Designing a minibinder against an AsnC/Lrp ligand binding domain protein

The target is the transcription regulator AsnC/Lrp ligand binding domain-containing protein from Euryarchaeota.

Target sequence: MEKDEDYERMLSNYYGEDQVMALIMLKIDTKEAEAIAHTVSQFEKVEDLFMVTGDVDIILKARFDNYKNLKSFVLDSLAPVKGIKETKTMMVVTAFKEGNQLLVPSEAKS

Starting binder: DPDLSDREIRLLFHRVLNGIFQEYVSERLPGFDKAEFLRDSDRLLRIYERRPERFRPFGEGPMRELVEYLREYRRRQ

Co-folded model of the target and the binder:
């Protein structure tokens, strides 16, 4: 089946031309948590990384030139890190505020 | 409620796209919530079948491809 080509086409229709910001949640081996956090923090595309309370262990923010680079990061950079048990990637639809700066004008009719 | 606001439809649409991405990477990294994806895709499909014009901002051609993909995915479950 051409599932990979179908994925590529569908995601490229909506994300492939524009910069992509993503929040990626990790469940990790808690015995190795600090080592994993330090390793993942070294990736250039990771802008923020937090160890959090709740159902996941780490949330990171990363930014990519396009969807293909996000995909490569998840598959080629994150997946090889020993101790990562699960990932969940959430692509950012709209950034209203970042770094304590409003990004979407309030006078807009949104 | 059978209908969502346009803002809620946009969020649902992107949740489905994220689910497709997450399913794609799941062979290498666990984390795909199939039940959540099936619920989201079913909701999107029900709205699309009743009110396809609500999805016009996302492109009629690309939406037909997405809908066909989702229908095929569900059929194989």
């Amino acid at each position: 089946m051409e599932k990979d080509e179908d994925y590529e086409r569908m995601l490229s229709n909506y994300y492939g031309e524009d910069q992509v910001m993503a929040l990626i949640m990790l469940k990790i081996d808690t015995k190795e948590a600090e080592a994993i956090a330090h390793t993942v923090s070294q990736f250039e595309k990771v802008e923020d990384l937090f160890m959090v309370t709740g159902d996941v262990d780490i949330i990171l923010k990363a930014r990519f030139d396009n969807y293909k680079n996000l995909k490569s990061f998840v598959l080629d950079s994150l997946a090889p890190v020993k101790g990562i048990k699960e990932t969940k990637t959430m692509m950012v639809v709209t950034a209203f505020k970042e770094g304590n700066q409003l990004l979407v004008p309030s006078e807009a009719k949104s | 409620d059978p209908d969502l606001s346009d803002r809620e439809i946009r969020l649902l649409f992107h949740r489905v796209l994220n689910g497709i991405f997450q399913e794609y990477v799941s062979e290498r990294l666990p984390g795909f919530d199939k039940a959540e994806f099936l619920r989201d895709s079913d909701r999107l499909l029900r709205i699309y079948e009743r009110r396809p014009e609500r999805f016009r901002p996302f492109g009629e051609g690309p939406m037909r491809e997405l809908v066909e993909y989702l229908r095929e995915y569900r059929r194989r479950q």

All structures and binding outcomes here are computed, and none has been measured.

Problem. The binder's Tyr69, in helix 4, rests against the target's Asp6, Tyr7 and Met10. Would Y69N strengthen the predicted grip?

Solution. No, predicted binding stays roughly where it was, and the mutation is dropped. Asn69 touches only Met10, which suggests that tyrosine's wider contact brings little net benefit.

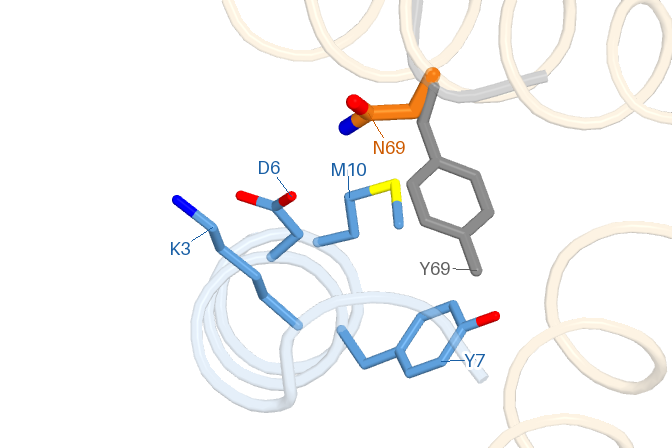
Y69N near target Asp6, Tyr7 and Met10, with the old side chain gray, the new one orange and target residues blue. The close-ups each come from a single predicted structure, whose polar contacts are dashed; the text counts only contacts that most of the models share.

Problem. The binder's Gly59 lies in a loop, without lasting target contact. Is G59L a gain, a loss or a wash?

Solution. A predicted wash, so the starting design stands. Leu59 only grazes target Tyr14, probably burying too little surface to matter.

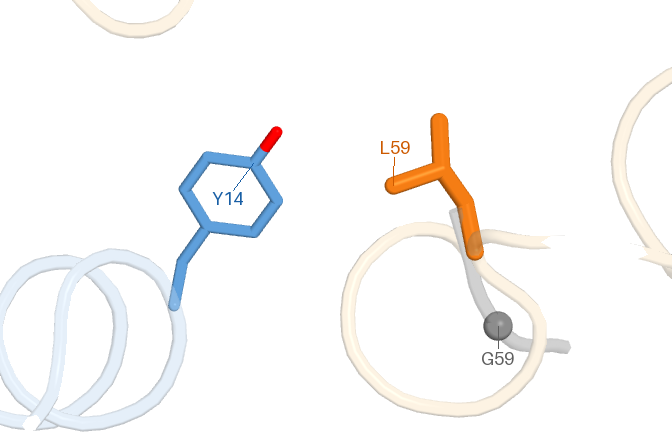
G59L beside target Tyr14.

Problem. Return to binder Tyr69, against target Asp6, Tyr7 and Met10. What does Y69F do to computed affinity?

Solution. It raises computed affinity, and Phe69 is carried forward. The ring keeps the same partners. Perhaps the hydroxyl is costly to bury and cancels the ring's benefit, which would also explain why asparagine matches tyrosine.

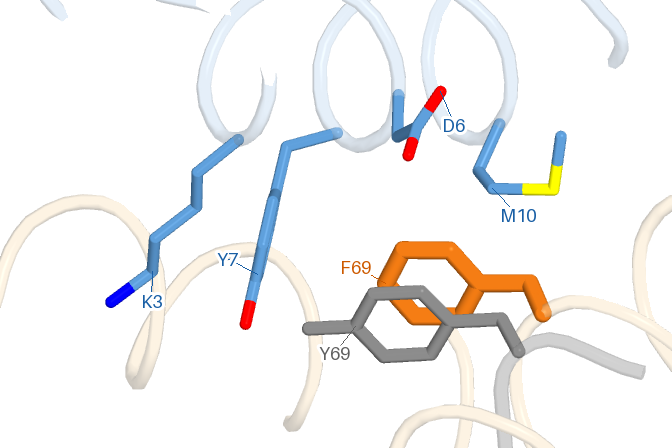
Y69F near target Asp6, Tyr7 and Met10.

Problem. Binder Asn18, in helix 1, hydrogen-bonds to the backbone of target Thr89 and Met91. Binder Glu65, in helix 4, forms a salt bridge with target Arg9 and contacts Met10 and Asn13. What do N18F and E65Q do to the interaction?

Solution. They loosen the modelled interaction and are discarded. Phe18 lies against target Lys88, Thr89 and Met90 without the backbone bonds, Gln65 gives up Arg9, and binder Glu36 loses its salt bridge to Lys88. Lost polar pairing is a plausible cause, though neither mutation is tested alone.

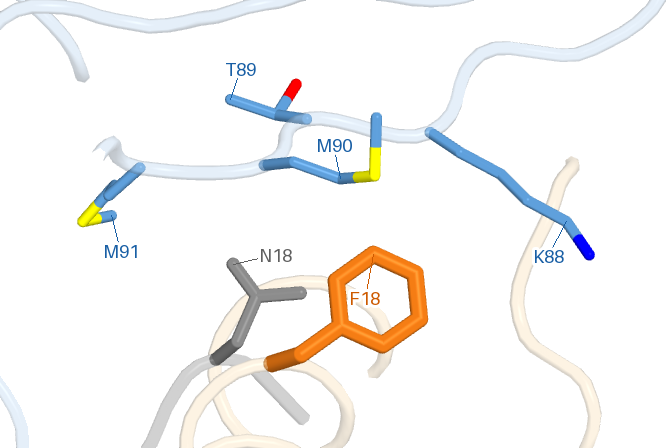
N18F beside target Lys88, Thr89, Met90 and Met91.

Problem. Binder Asn18 bonds to the target strand's backbone, and Gln22, a helical turn along, touches target Lys88. Are N18D and Q22N expected to enhance or reduce affinity?

Solution. They are expected to enhance it, and both join the best design so far. Asp18 keeps the bond to target Met91 and adds contact with Met90, while Asn22 still touches Lys88 and bonds to the Thr89 backbone. These short side chains seem well spaced for the strand.

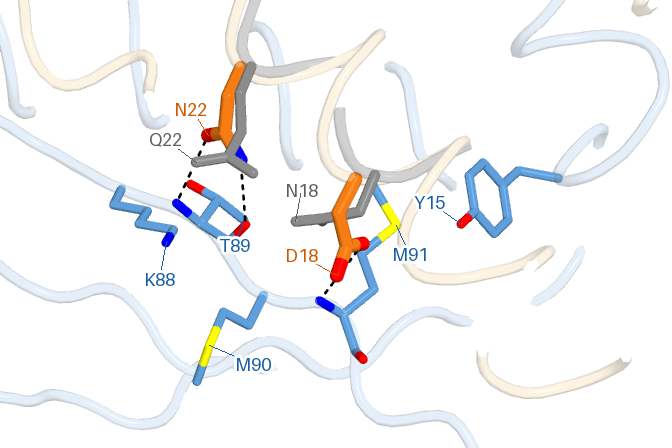
N18D and Q22N with target Lys88, Thr89, Met90 and Met91.

Problem. Binder Arg10, in helix 1, has no regular target partner, while Pro62, in helix 4, nestles against target Asn13 and Tyr14. Would modelled binding be better or worse after R10A and P62G?

Solution. Worse, by the prediction, so neither stays. Ala10 gains no partner, and Gly62 retains only a backbone hydrogen bond to Tyr14. Lost packing and glycine's flexibility may be responsible, but R10A could contribute.

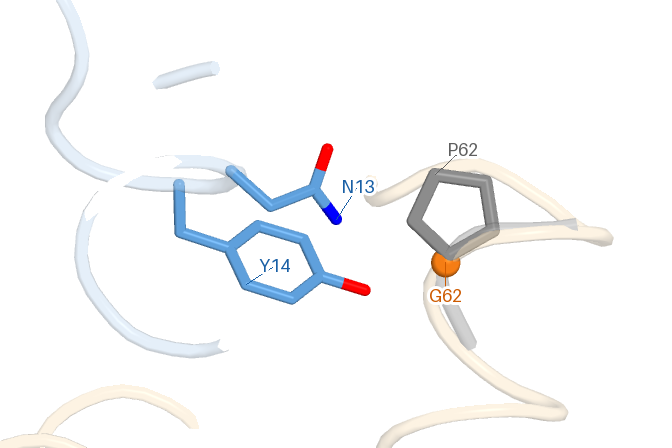
P62G beside target Asn13 and Tyr14.

Problem. Binder Arg10 still lacks a partner, and Asn22 engages target Lys88 and Thr89. Would R10M with N22A strengthen the predicted grip?

Solution. No, the predicted grip weakens greatly, and both are dropped. Binder Met10 reaches target Val93, but Ala22 lets go of the strand. Alanine's side chain cannot hydrogen-bond, a likely cost, although the mutations are not separated.

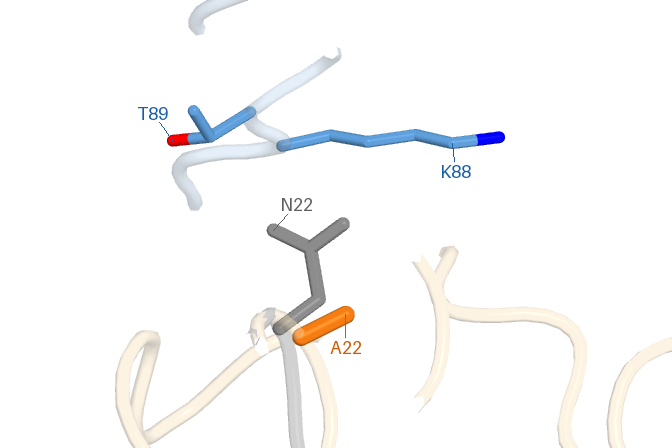
N22A beside target Lys88 and Thr89.

Problem. In helix 1, binder Asp18 contacts target Met90 and Met91, and binder Glu23 hydrogen-bonds to target Tyr7. Are D18M and E23V together a gain, a loss or a wash?

Solution. A large predicted loss, and the pair is rejected. The binder cannot be placed reliably on the target, so there are no contacts to explain the result.

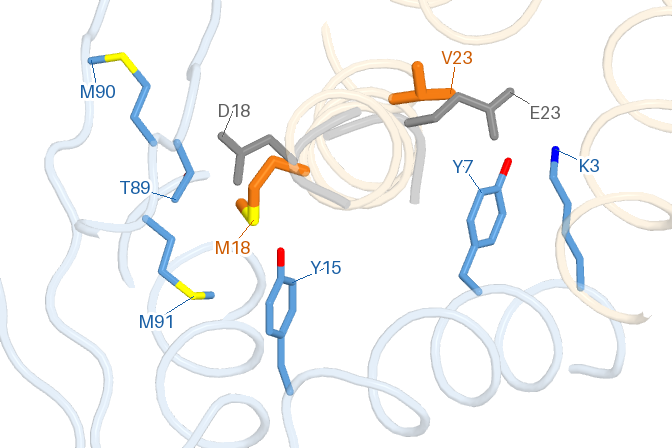
D18M and E23V with target Tyr7, Met90 and Met91.

Problem. Binder Phe58, in helix 3, leans on target Tyr14 and bonds to it through its own backbone. What does F58N do to computed affinity?

Solution. It reduces computed affinity, so Phe58 stays. Asn58 makes no lasting contact, and binder Met63 also loses its backbone bond to Tyr14. The phenyl ring may hold this stretch in position.

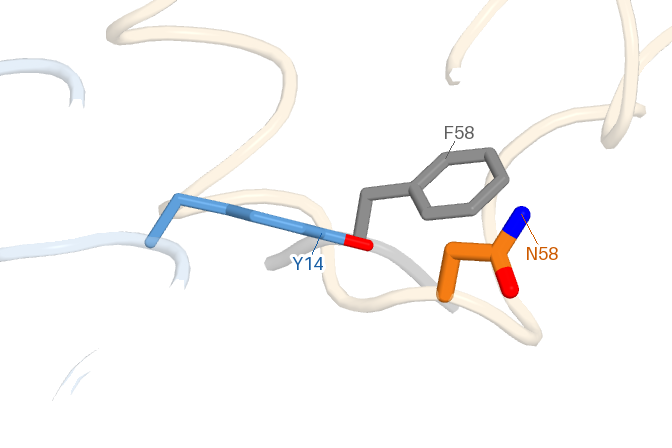
F58N beside target Tyr14.

Problem. Binder Pro62 sits against target Asn13 and Tyr14. What does P62Y do to the interaction?

Solution. It tightens the modelled interaction, and Tyr62 is kept. The tyrosine covers target Met10, Asn13 and Tyr14 and hydrogen-bonds to the Met10 backbone. That longer reach apparently outweighs the Tyr14 contacts lost by binder Phe58 and Met63.

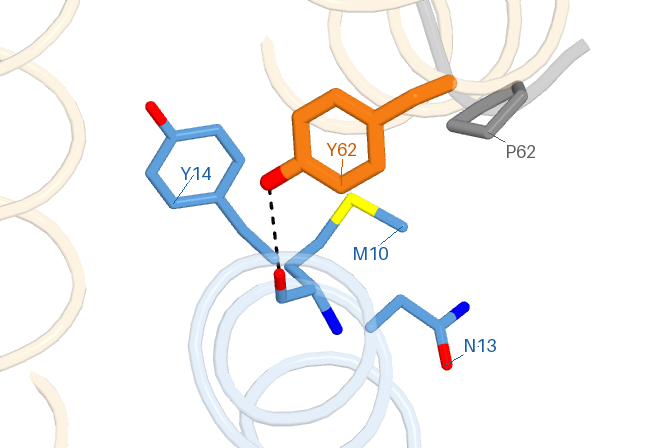
P62Y with target Met10, Asn13 and Tyr14.

Problem. Binder Phe13, in helix 1, meets target Tyr14, and binder Leu66, in helix 4, meets target Met10. Would modelled binding be better or worse after F13K and L66N?

Solution. Far worse in the model, so both are discarded. Lys13 merely brushes Tyr14, while Asn66 still touches Met10. Each puts a polar group against a largely nonpolar partner, and either could account for the loss.

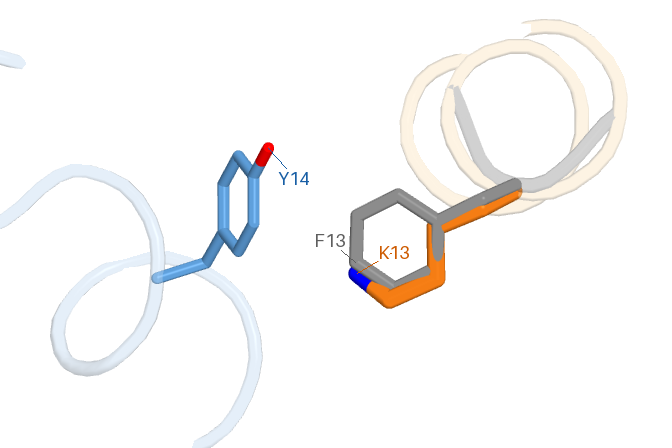
F13K beside target Tyr14.

Problem. Binder Tyr24, in helix 1, contacts target Asp4, Tyr7, Leu11 and Lys71 and hydrogen-bonds to Glu8. Would Y24L strengthen the predicted grip?

Solution. No, predicted binding is about unchanged, and Tyr24 remains. Leu24 loses Glu8 and Leu11, but binder Glu27 pairs with target Lys3 and binder Tyr73 reaches target Tyr7, possibly compensating.

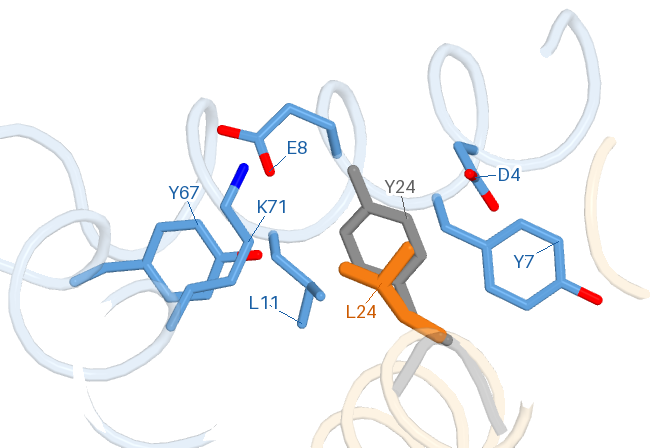
Y24L among target Asp4, Tyr7, Glu8, Leu11 and Lys71.

Problem. Binder Asp18 touches target Met90 and bonds to the Met91 backbone. Is the reversion D18N a gain, a loss or a wash?

Solution. A predicted loss, so Asp18 stays. Asn18 bonds to the Thr89 and Met91 backbone but leaves Met90, and binder Asn22 slips off target Lys88. This isolates a benefit of aspartate, perhaps in seating the helix, since hydrogen bonding alone does not explain it.

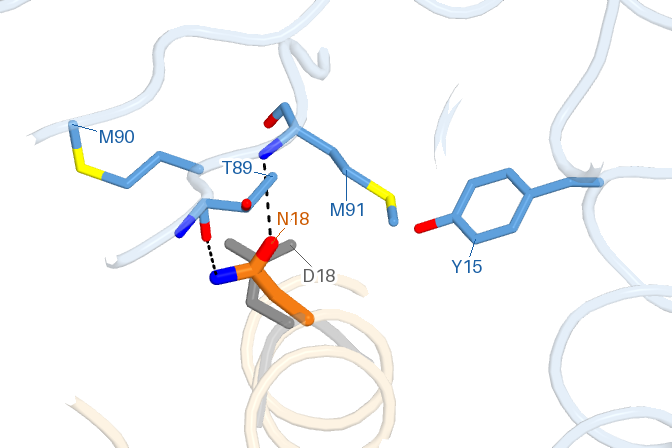
D18N with target Thr89, Met90 and Met91.

Problem. Binder Leu66 lies against target Met10. What does L66R do to computed affinity?

Solution. It sharply reduces computed affinity and is rejected. Arg66 keeps the contact and even bonds to the Met10 backbone. Its charge is probably unwelcome beside methionine and near target Arg9. A need for nonpolar character would also fit the trial containing L66N.

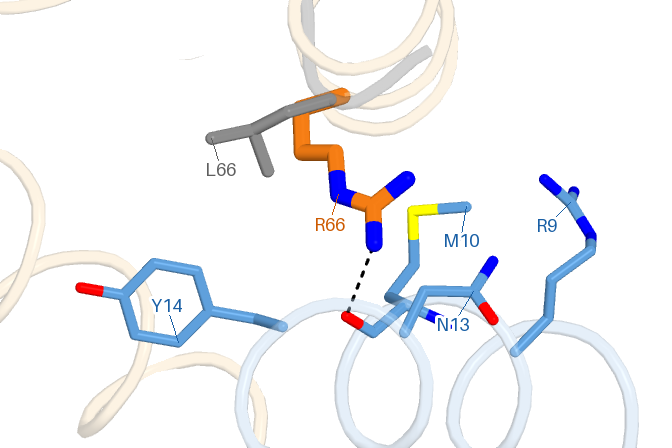
L66R with target Arg9, Met10, Asn13 and Tyr14.

Problem. Binder Glu23 touches target Tyr7 and hydrogen-bonds to it. What does E23D do to the interaction?

Solution. It tightens the modelled interaction and joins the best design so far. Asp23 keeps Tyr7 and forms a salt bridge with target Lys3, as glutamate does in the starting design. The shorter chain may hold its charge more steadily between these partners.

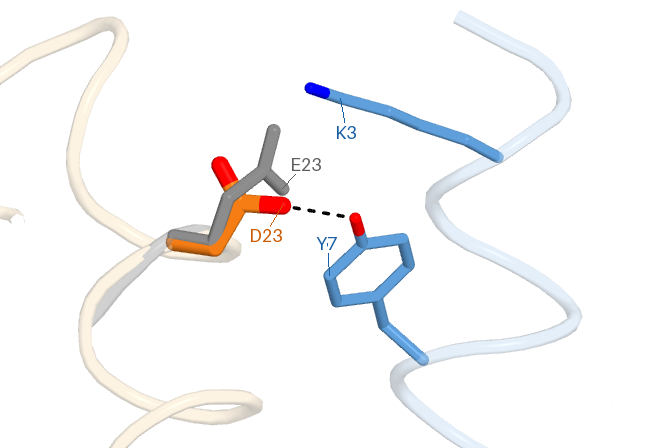
E23D beside target Lys3 and Tyr7.

Problem. Binder Tyr62 spans target Met10, Asn13 and Tyr14. Is Y62D expected to enhance or reduce affinity?

Solution. It is expected to reduce it, so Tyr62 stays. Asp62 touches Asn13 and Tyr14 but misses Met10, as proline and glycine do. Reaching Met10 seems to be tyrosine's advantage.

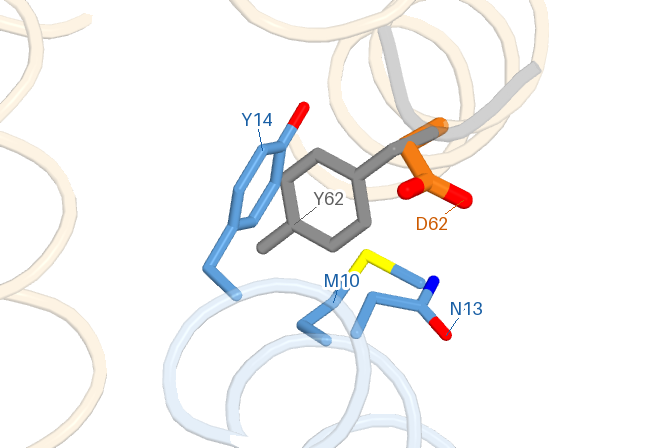
Y62D with target Met10, Asn13 and Tyr14.

The best design overall carries N18D, Q22N, E23D, P62Y and Y69F. It is predicted to bind far better than the start, with a confidently modelled interface.

Final binder: DPDLSDREIRLLFHRVLDGIFNDYVSERLPGFDKAEFLRDSDRLLRIYERRPERFRPFGEGYMRELVEFLREYRRRQ

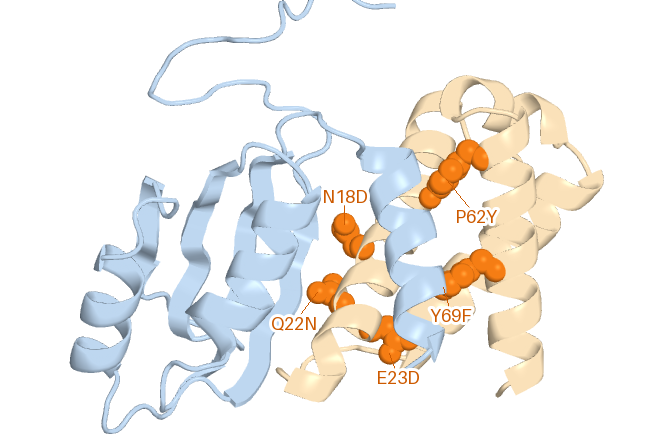
The final complex, with the target pale blue, the binder pale orange and side chains that differ from the start as orange spheres.

The predictions favor short polar side chains along binder helix 1: Asp18 and Asn22 for the target strand from Lys88 to Met91, and Asp23 for target Lys3 and Tyr7. Binder Phe21, Val25 and Leu29 supply nonpolar contact around target Leu11, Val74 and Leu78, though they are never varied, and binder position 24 accepts tyrosine or leucine.

Against the target helix bearing Tyr7, Met10 and Tyr14, the predictions favor aromatic or nonpolar binder residues: Tyr62, Leu66 and Phe69, with Phe58 and probably Phe13 retained. They disfavor arginine at 66, aspartate at 62 and asparagine at 58. On the less certain evidence of paired mutations, they also disfavor nonpolar replacements for the hydrogen-bonding side chains at 18, 22 and 23.